Fitting a nanobody to a four helix bundle protein

How does a binder grip a surface where acidic side chains lie beside hydrophobic patches and exposed backbone? Covering the patches sheds water favorably, but burying a carboxylate without a partner is costly. This site on a four helix bundle protein from Chloroflexota poses that problem.

Target: MSDKFVKFEDWEKTVPDFIKKDSLWESLYYRVALYLYDLVWDDCEILQKDFRAKNNVGQVVRSSGGISANMEEAAGRGIGTPDYVRILKISLDEIRETRGWYYRSRHALPSELLEHRFKVIDRLKALVVNTLNSHKGNLGKKK

Starting nanobody: QVQLVESGGGLVQPGRSLRLSCAASGYIGRGRRRAWYRQAPGKQRELVASISGFGRTYYADSVKGRFTISRDNGKNTVYLQMNSLKPEDTAVYYCNVFLYYYWGQGTQVTVSS

Predicted complex (target, then binder):
């Protein structure tokens, strides 16, 4: 990857120990979701300077924040339960929406930045999909 | 628009000290994390130190006990005090507002006899 982007592993080193003590921190998809949110936060400095793109700031902050917030709610329901699966699917919806806001923001973001963000978003999507697949047998059967 | 200018680099002998400065033009929120990175020729850019808006610090193992990051919000400036410099500290040093896409041009630090 390009040397100009702050790596996920370097971002992790800056996270306080009191955040890392939560068992949800052990889940890679949760850590990647928080990394993505911090990237969104700083990318919004660029978006807010373009008159048209600033209207996307609120939307992408909300959708990207919803990713990890729904992961927190899902974990609170008990990992592996039907409610966990249902709420984690909401995180997947927020991942897809966040991807859309980046594409819609392409006119105000450098192309190399966009490529990096799409790779992070698509990695996160894959992690959540893999997690959902490991649990989905129960939901499909119970309907 | 935030612009970042690093300064304070130079050529020094091993065991000496340097103090790097990173001045920012434009608004930086009080809560924004600031960081120093370095890049030696042929190597990837690596995180050296960071400081949160509330003063919590991180240091790479290779610089712990030798380097100190600090900030002066009144001057919109962050500093890296580098003591006991070693040849392996030779690099271009960059500051950033953590995760912000745009970087400054950096300041060269060379440690050699």
């Amino acid at each position: 990857m390009s040397d100009k982007f702050v790596k996920f592993e370097d971002w992790e080193k800056t996270v306080p120990d009191f955040i890392k003590k939560d068992s949800l921190w052990e889940s890679l998809y949760y850590r990647v979701a928080l990394y993505l949110y911090d990237l969104v936060w700083d990318d919004c400095e660029i978006l807010q300077k373009d008159f048209r793109a600033k209207n996307n700031v609120g939307q992408v902050v909300r959708s990207s924040g919803g990713i990890s917030a729904n992961m927190e709610e899902a974990a609170g329901r008990g990992i592996g339960t039907p409610d966990y699966v249902r709420i984690l699917k909401i995180s997947l919806d927020e991942i897809r929406e966040t991807r859309g806001w980046y594409y819609r923001s392409r006119h105000a973001l450098p192309s190399e930045l966009l490529e990096h963000r799409f790779k992070v978003i698509d990695r996160l999507k894959a992690l959540v999909v893999n997690t959902l697949n490991s649990h989905k047998g129960n939901l499909g059967k119970k309907k | 628009q935030v612009q970042l200018v690093e300064s304070g680099g130079g050529l020094v002998q091993p065991g000496r000290s340097l103090r790097l400065s990173c001045a920012a033009s434009g608004y930086i929120g009080r809560g924004r994390r600031r960081a120093w990175y370095r890049q030696a020729p042929g190597k990837q850019r690596e995180l050296v130190a960071s400081i949160s808006g509330f003063g919590r610090t991180y240091y790479a193992d290779s610089v712990k006990g030798r380097f100190t990051i600090s900030r002066d919000n009144g001057k919109n400036t962050v500093y890296l005090q580098m003591n006991s410099l070693k040849p392996e500290d030779t690099a271009v040093y960059y500051c950033n507002v953590f995760l912000y896409y745009y970087w400054g041009q950096g300041t060269q630090v060379t440690v050699s006899s």

All structures and outcomes here are computed rather than measured. Numbering is sequential along each chain, with no antibody scheme. Each variant is made from the template, the best design so far, and compared with it.

Variant 1. The swaps are R33H+V97N+Y100I. Binder Arg33 rests on target Thr14, Val97 grazes target Asp42, and Tyr100 meets target Glu45 while its backbone hydrogen-bonds to Asp42. The predicted outcome for binding is a decline. No reliable pose emerges to explain it.

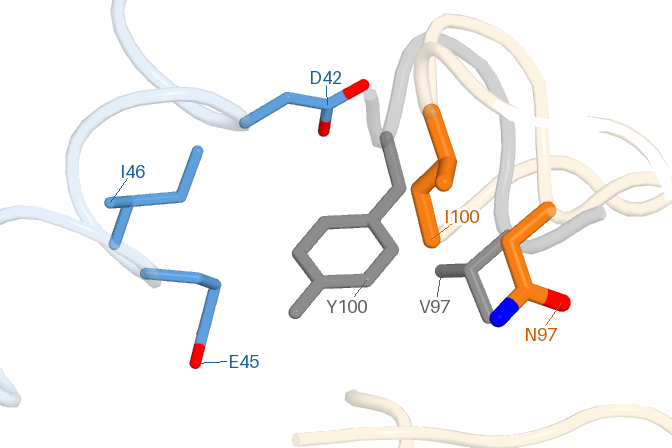
Y100I+V97N near target Asp42 and Glu45, with old side chains gray, new ones orange and target residues blue. The close-ups each come from a single predicted structure, whose polar contacts are dashed; the text counts only contacts that most of the models share.

Variant 2. S50Y+R56Y+Y58R+Y100R mainly alters CDR2, where Arg56 covers target Pro16 and Phe18, and Tyr58 meets target Lys13. Computationally, it binds comparably to the template. Binder Arg58 and Arg100 form salt bridges with target Asp17 and Glu45, respectively, but lost framework contacts with target Asp3 and Val6 may offset them.

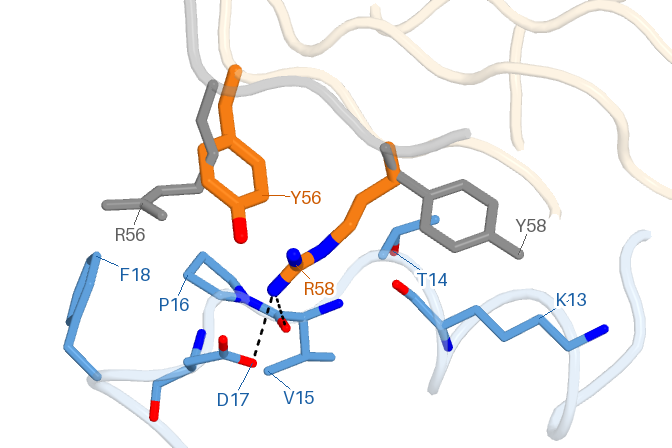
Y58R+R56Y beside target Lys13 through Phe18.

Variant 3. Binder Arg32 pairs with target Asp42 and Glu45, while Phe98 and Leu99 share target Val6. After R32D+F98V+L99Y+Y100M, the binder is expected to show a large loss in affinity. Its placement is uncertain, though an aspartate facing those acids would plausibly be repelled.

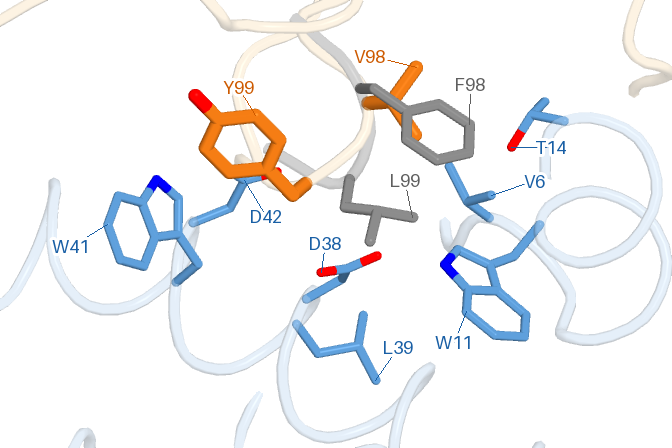
L99Y+F98V laid onto the template's pose, near target Val6, Trp11 and Asp42.

Variant 4. R32K+L99Y+Y100F replaces residues that all contact target Asp42. Predicted affinity stays about where it was. Binder Lys32 keeps the salt bridges and Tyr99 adds target Trp11 and a hydrogen bond to Asp38, perhaps balancing the loosened contact at binder position 100.

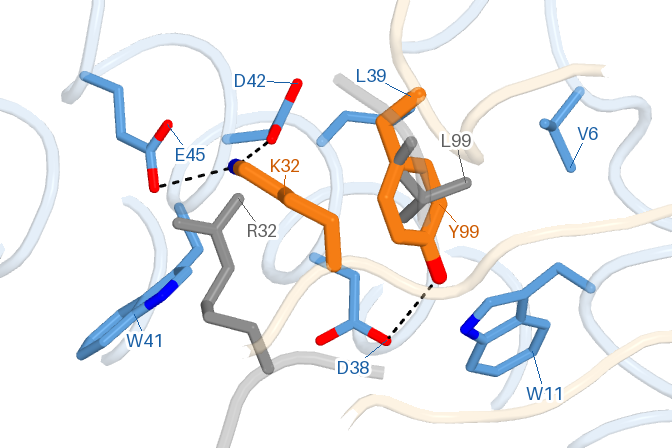
L99Y+R32K near target Trp11, Asp38, Asp42 and Glu45.

Variant 5. The swaps are R56Y+F98G+Y100G. Binder Arg56 touches target Pro16 and Phe18; Phe98 covers target Val6, Trp11 and Thr14; Tyr100 meets target Asp42 and Glu45. The predicted outcome is a large improvement, and this becomes the template. The pose shifts: binder Leu99 hydrogen-bonds backbone to backbone with target Val6, and binder Tyr37 bonds to target Asp10. The glycines may let CDR3 settle closer, although no swap is tested alone.

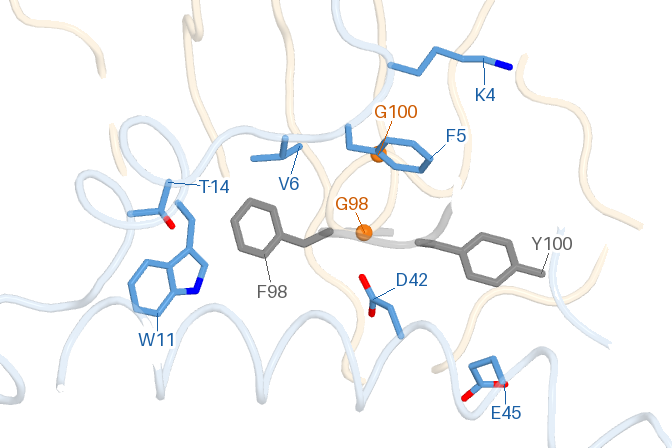
F98G+Y100G near target Val6, Trp11 and Asp42.

Variant 6. R32G+R33D+L99F changes Arg32, paired with target Asp42, the lightly engaged Arg33, and Leu99, nestled among target Val6, Trp11, Asp38 and Leu39. Computationally, it binds less well than the template. Binder Gly32 has no lasting contact, and Phe99 loses Leu39 and a backbone bond to Asp42. Added negative charge probably suits this acidic face poorly.

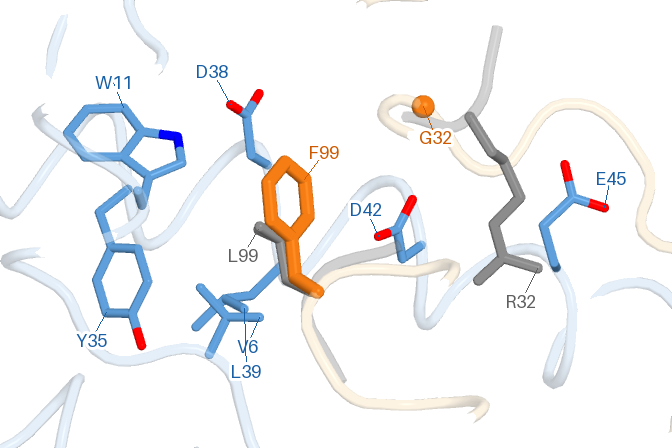
L99F+R32G near target Val6, Leu39 and Asp42.

Variant 7. R32M+G53S+L99Y replaces the same Arg32 and Leu99, plus Gly53, which has no stable partner. The binder is expected to gain affinity, and becomes the template. Its Met32 lies against target Asp42 and Glu45, Tyr99 keeps the backbone bonds, and Ser53 stays free. Packing can apparently stand in for the salt bridge.

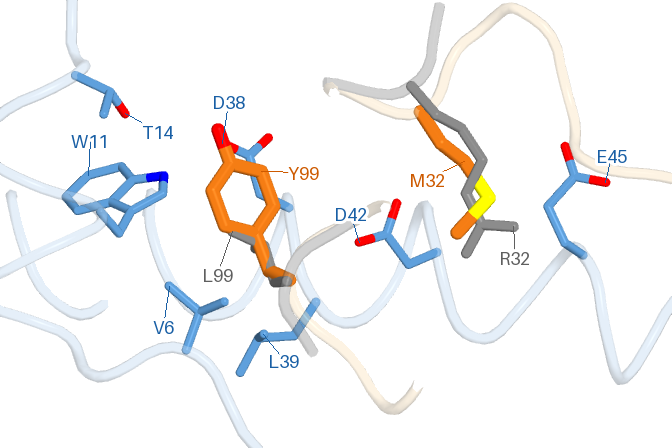
L99Y+R32M near target Val6, Trp11, Asp42 and Glu45.

Variant 8. Binder Tyr58 rests on target Lys13 and Thr14, while Ser50 and Asn96 only brush the target. With S50A+Y58E+N96I, predicted affinity falls sharply. There is no dependable pose, but glutamate would sacrifice aromatic packing and might repel target Asp17.

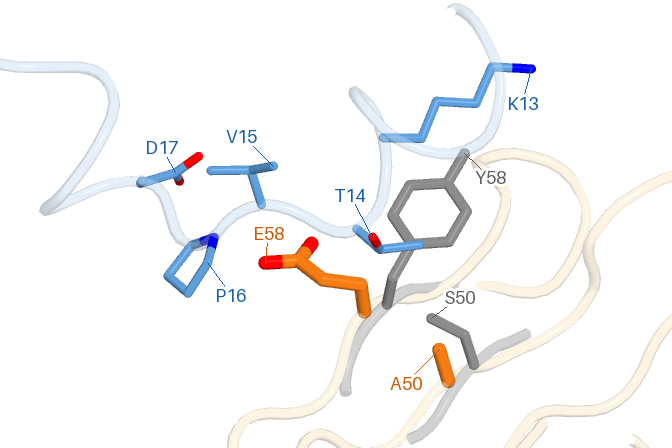
Y58E+S50A near target Lys13, Thr14 and Asp17.

Variant 9. The swaps are G29I+F54S+Y99F. Binder Gly29 skims target Glu45, Phe54 meets target Phe18, and Tyr99 sits on target Val6, Trp11 and Asp38. The predicted outcome is a decline. Binder Phe99 widens its packing, but Ile29 and Ser54 find no steady partner, so the lost aromatic pairing may matter.

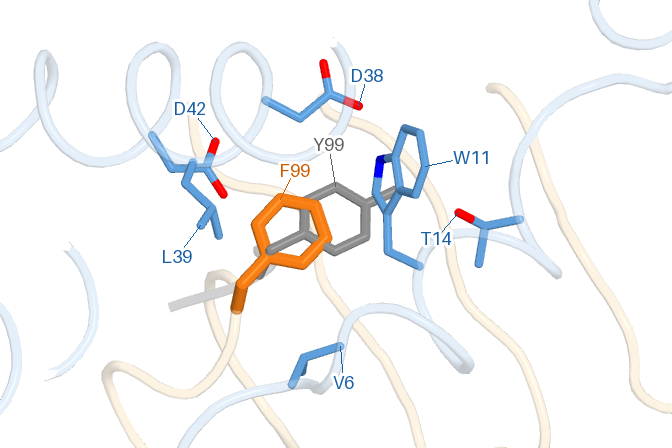
Y99F near target Val6, Trp11 and Asp38.

Variant 10. G29S+R30S+G31S+R33N rewrites CDR1 residues that at most graze target Glu45, Trp41 and Val6. Computationally, it binds better than the template and replaces it. Binder Ser29 hydrogen-bonds to Glu45 and Ser31 to Trp41, while binder Tyr101 gains a bond to the backbone of target Asp42. Small hydroxyl groups seem to suit this edge, even as binder Tyr99 releases target Asp38 and Asp42.

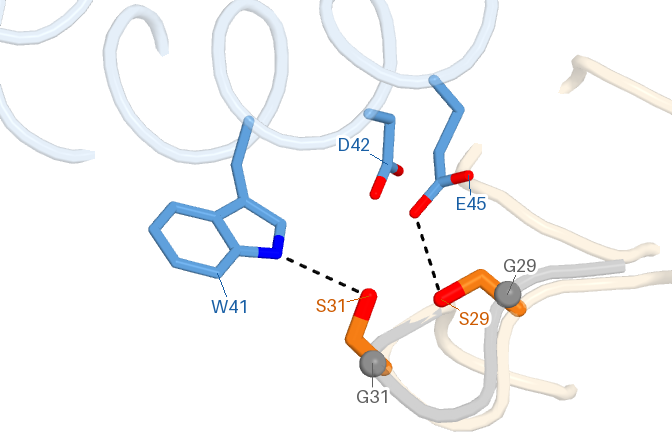
G31S+G29S near target Trp41, Asp42 and Glu45.

Variant 11. Binder Tyr101 hydrogen-bonds to target Asp42 and Asp43 and leans on Ile46 and Leu113, whereas binder Tyr27 and Gly98 make glancing contact. After Y27R+G98F+Y101N, a large loss in affinity is expected. Binder Asn101 reaches only target Phe5 and the other swaps add little, suggesting that an anchor has gone.

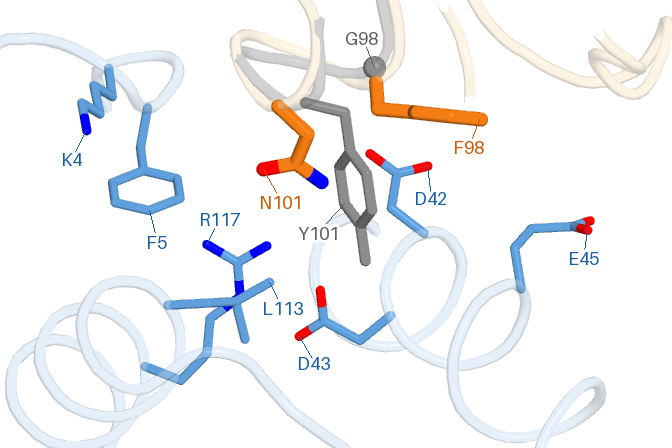
Y101N+G98F near target Phe5, Asp42, Asp43 and Leu113.

Variant 12. Binder Met32 touches target Asp42 and Glu45, Tyr56 spans target Thr14 to Pro16, and Tyr99 covers target Val6 and Trp11. With M32R+Y56F+Y99L, modelled affinity falls steeply. Binder Arg32 regains its bridge to Asp42 and Leu99 adds contacts, but Phe56 loses Thr14, and binder Ser29 and Ser31 lose their hydrogen bonds. Arginine may unsettle the remodelled CDR1.

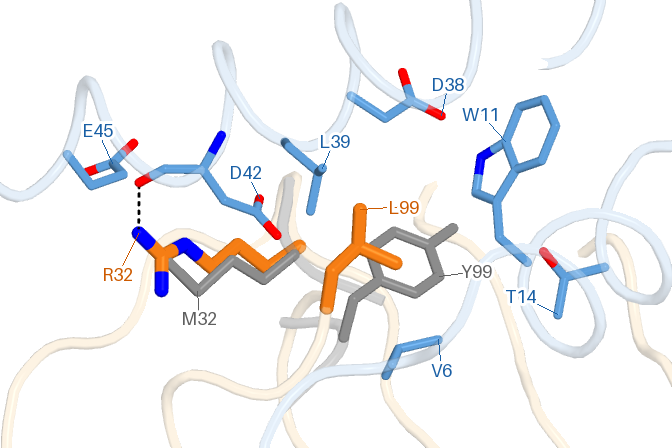
Y99L+M32R near target Val6, Asp42 and Glu45.

Variant 13. The swaps are Y56V+Y58E+G98R+Y101N, removing the tyrosines on target Lys13 to Pro16 and around Asp43, and the glycine beside target Asp42. The predicted outcome is a large decline. No trustworthy pose results, so lost aromatic packing and crowding remain conjectures.

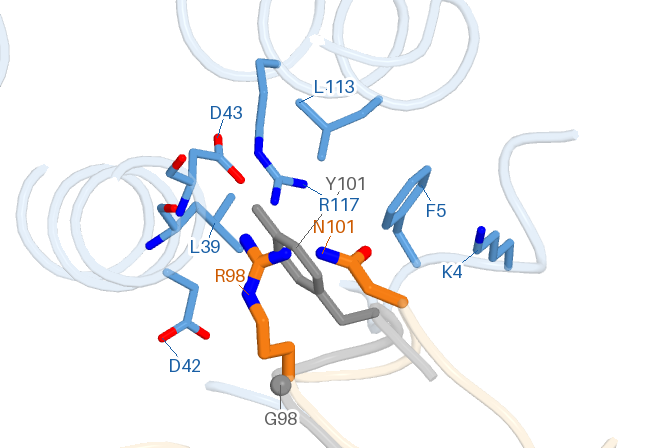
Y101N+G98R laid onto the template's pose, near target Asp42, Asp43 and Leu113.

Variant 14. Y27R+S31T+Y99A+G100N alters Ser31, bonded to target Trp41, Tyr99, on target Val6 and Trp11, and the peripheral Tyr27 and Gly100. Computationally, it binds less favorably than the template. Binder Thr31 retains Trp41, but Ala99 gives up Val6 and Trp11 for target Leu39 and Asp42, probably a poor exchange.

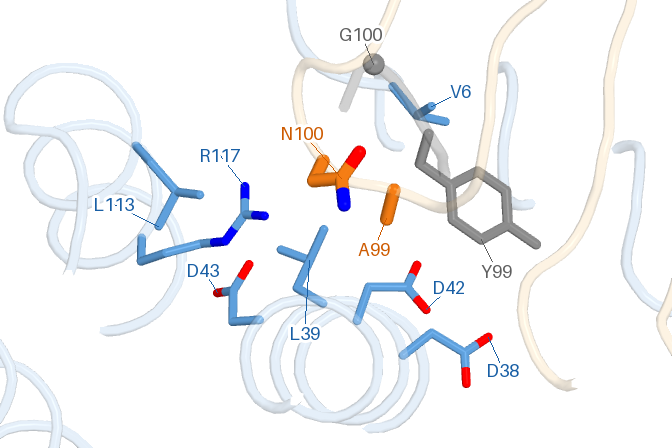
Y99A+G100N near target Val6, Leu39 and Asp42.

Variant 15. M32F+N33R+G98A+Y99F replaces Met32 and Gly98 by target Asp42, the unengaged Asn33, and Tyr99 on target Val6 and Trp11. The binder is expected to show a large loss in affinity. Its phenylalanines still pack and Arg33 bonds to target Thr14, but Ser31 loses its bond to target Trp41, and Tyr101 its bond to Asp42. Extra bulk may displace both loops.

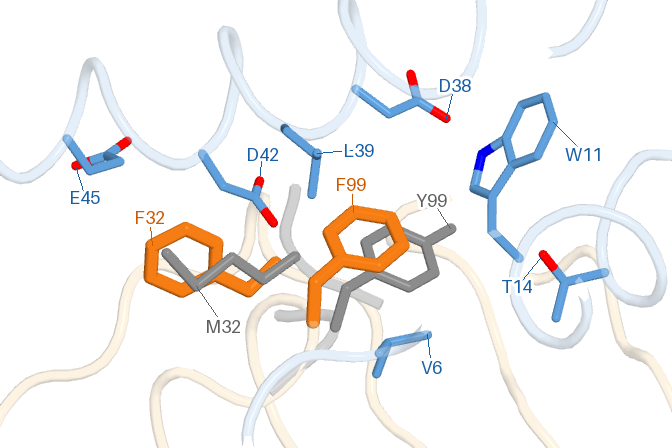
Y99F+M32F near target Trp11, Asp42 and Glu45.

Variant 16. Binder Ser31, Tyr56 and Tyr101 engage target Trp41, Pro16 and Asp43, respectively, and Asn96 skims target Val6. With S31A+Y56I+N96H+Y101E, predicted affinity falls sharply. The pose is unresolved, though binder Glu101 would plausibly be repelled by target Asp42 and Asp43.

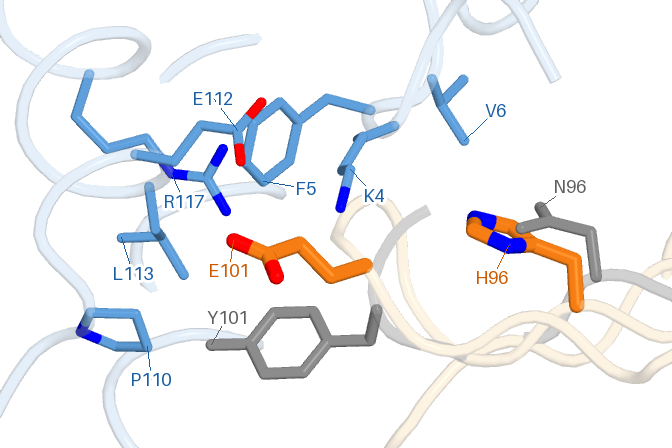
Y101E+N96H near target Phe5, Val6 and Leu113.

Variant 17. The swaps are Y56F+G98Y+Y99L, at residues facing target Thr14 to Pro16, Asp42, and Val6, respectively. The predicted outcome is a large decline. Binder Tyr98 now presses on target Asp42 and Glu45, while binder Tyr101 loses Asp42 and Phe56 keeps only Pro16. The new ring may push aside a more useful one.

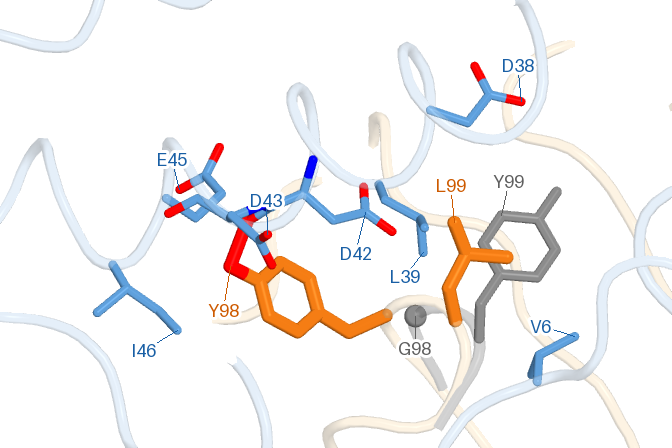
Y99L+G98Y near target Val6, Asp42 and Glu45.

The best design is variant 10, which carries forward the swaps of variants 5 and 7 and is predicted to bind far better than the start, with a confidently modelled interface.

Final nanobody: QVQLVESGGGLVQPGRSLRLSCAASGYISSSMNRAWYRQAPGKQRELVASISSFGYTYYADSVKGRFTISRDNGKNTVYLQMNSLKPEDTAVYYCNVGYGYYWGQGTQVTVSS

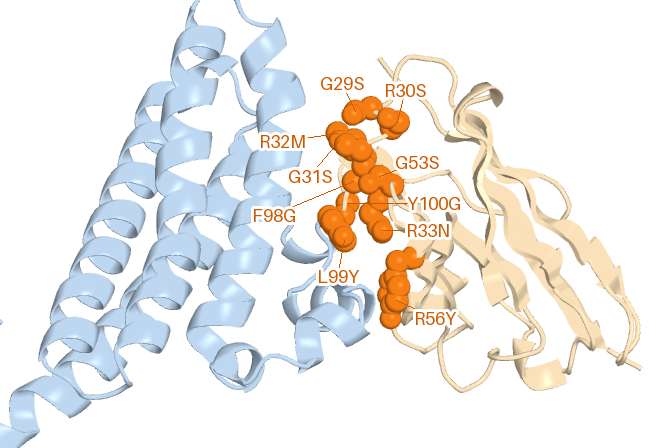
The final complex, with the target pale blue, the binder pale orange and side chains that differ from the start as orange spheres.

The predictions favor a CDR3 that alternates glycine and tyrosine. Binder Gly98 and Gly100 appear to leave room for Tyr99 to pair with the backbone of target Val6 and cover Trp11, and for Tyr101 to engage target Asp42, Asp43, Ile46 and Leu113. In CDR1, they favor serines at 29 and 31, bonding to target Glu45 and Trp41, with methionine at 32. Aromatics at binder positions 54, 56 and 58 cover target Lys13 to Pro16, while framework Tyr37 and Trp103 hold target Asp10 and Lys4.

Because swaps come in groups, individual roles remain inferences. Still, the predictions argue against enlarging binder Gly98, removing the ring at 101, or placing acids at 32, 33, 58 or 101. Acidic as this site is, close fit and neutral hydrogen bonds appear to serve it better than additional salt bridges.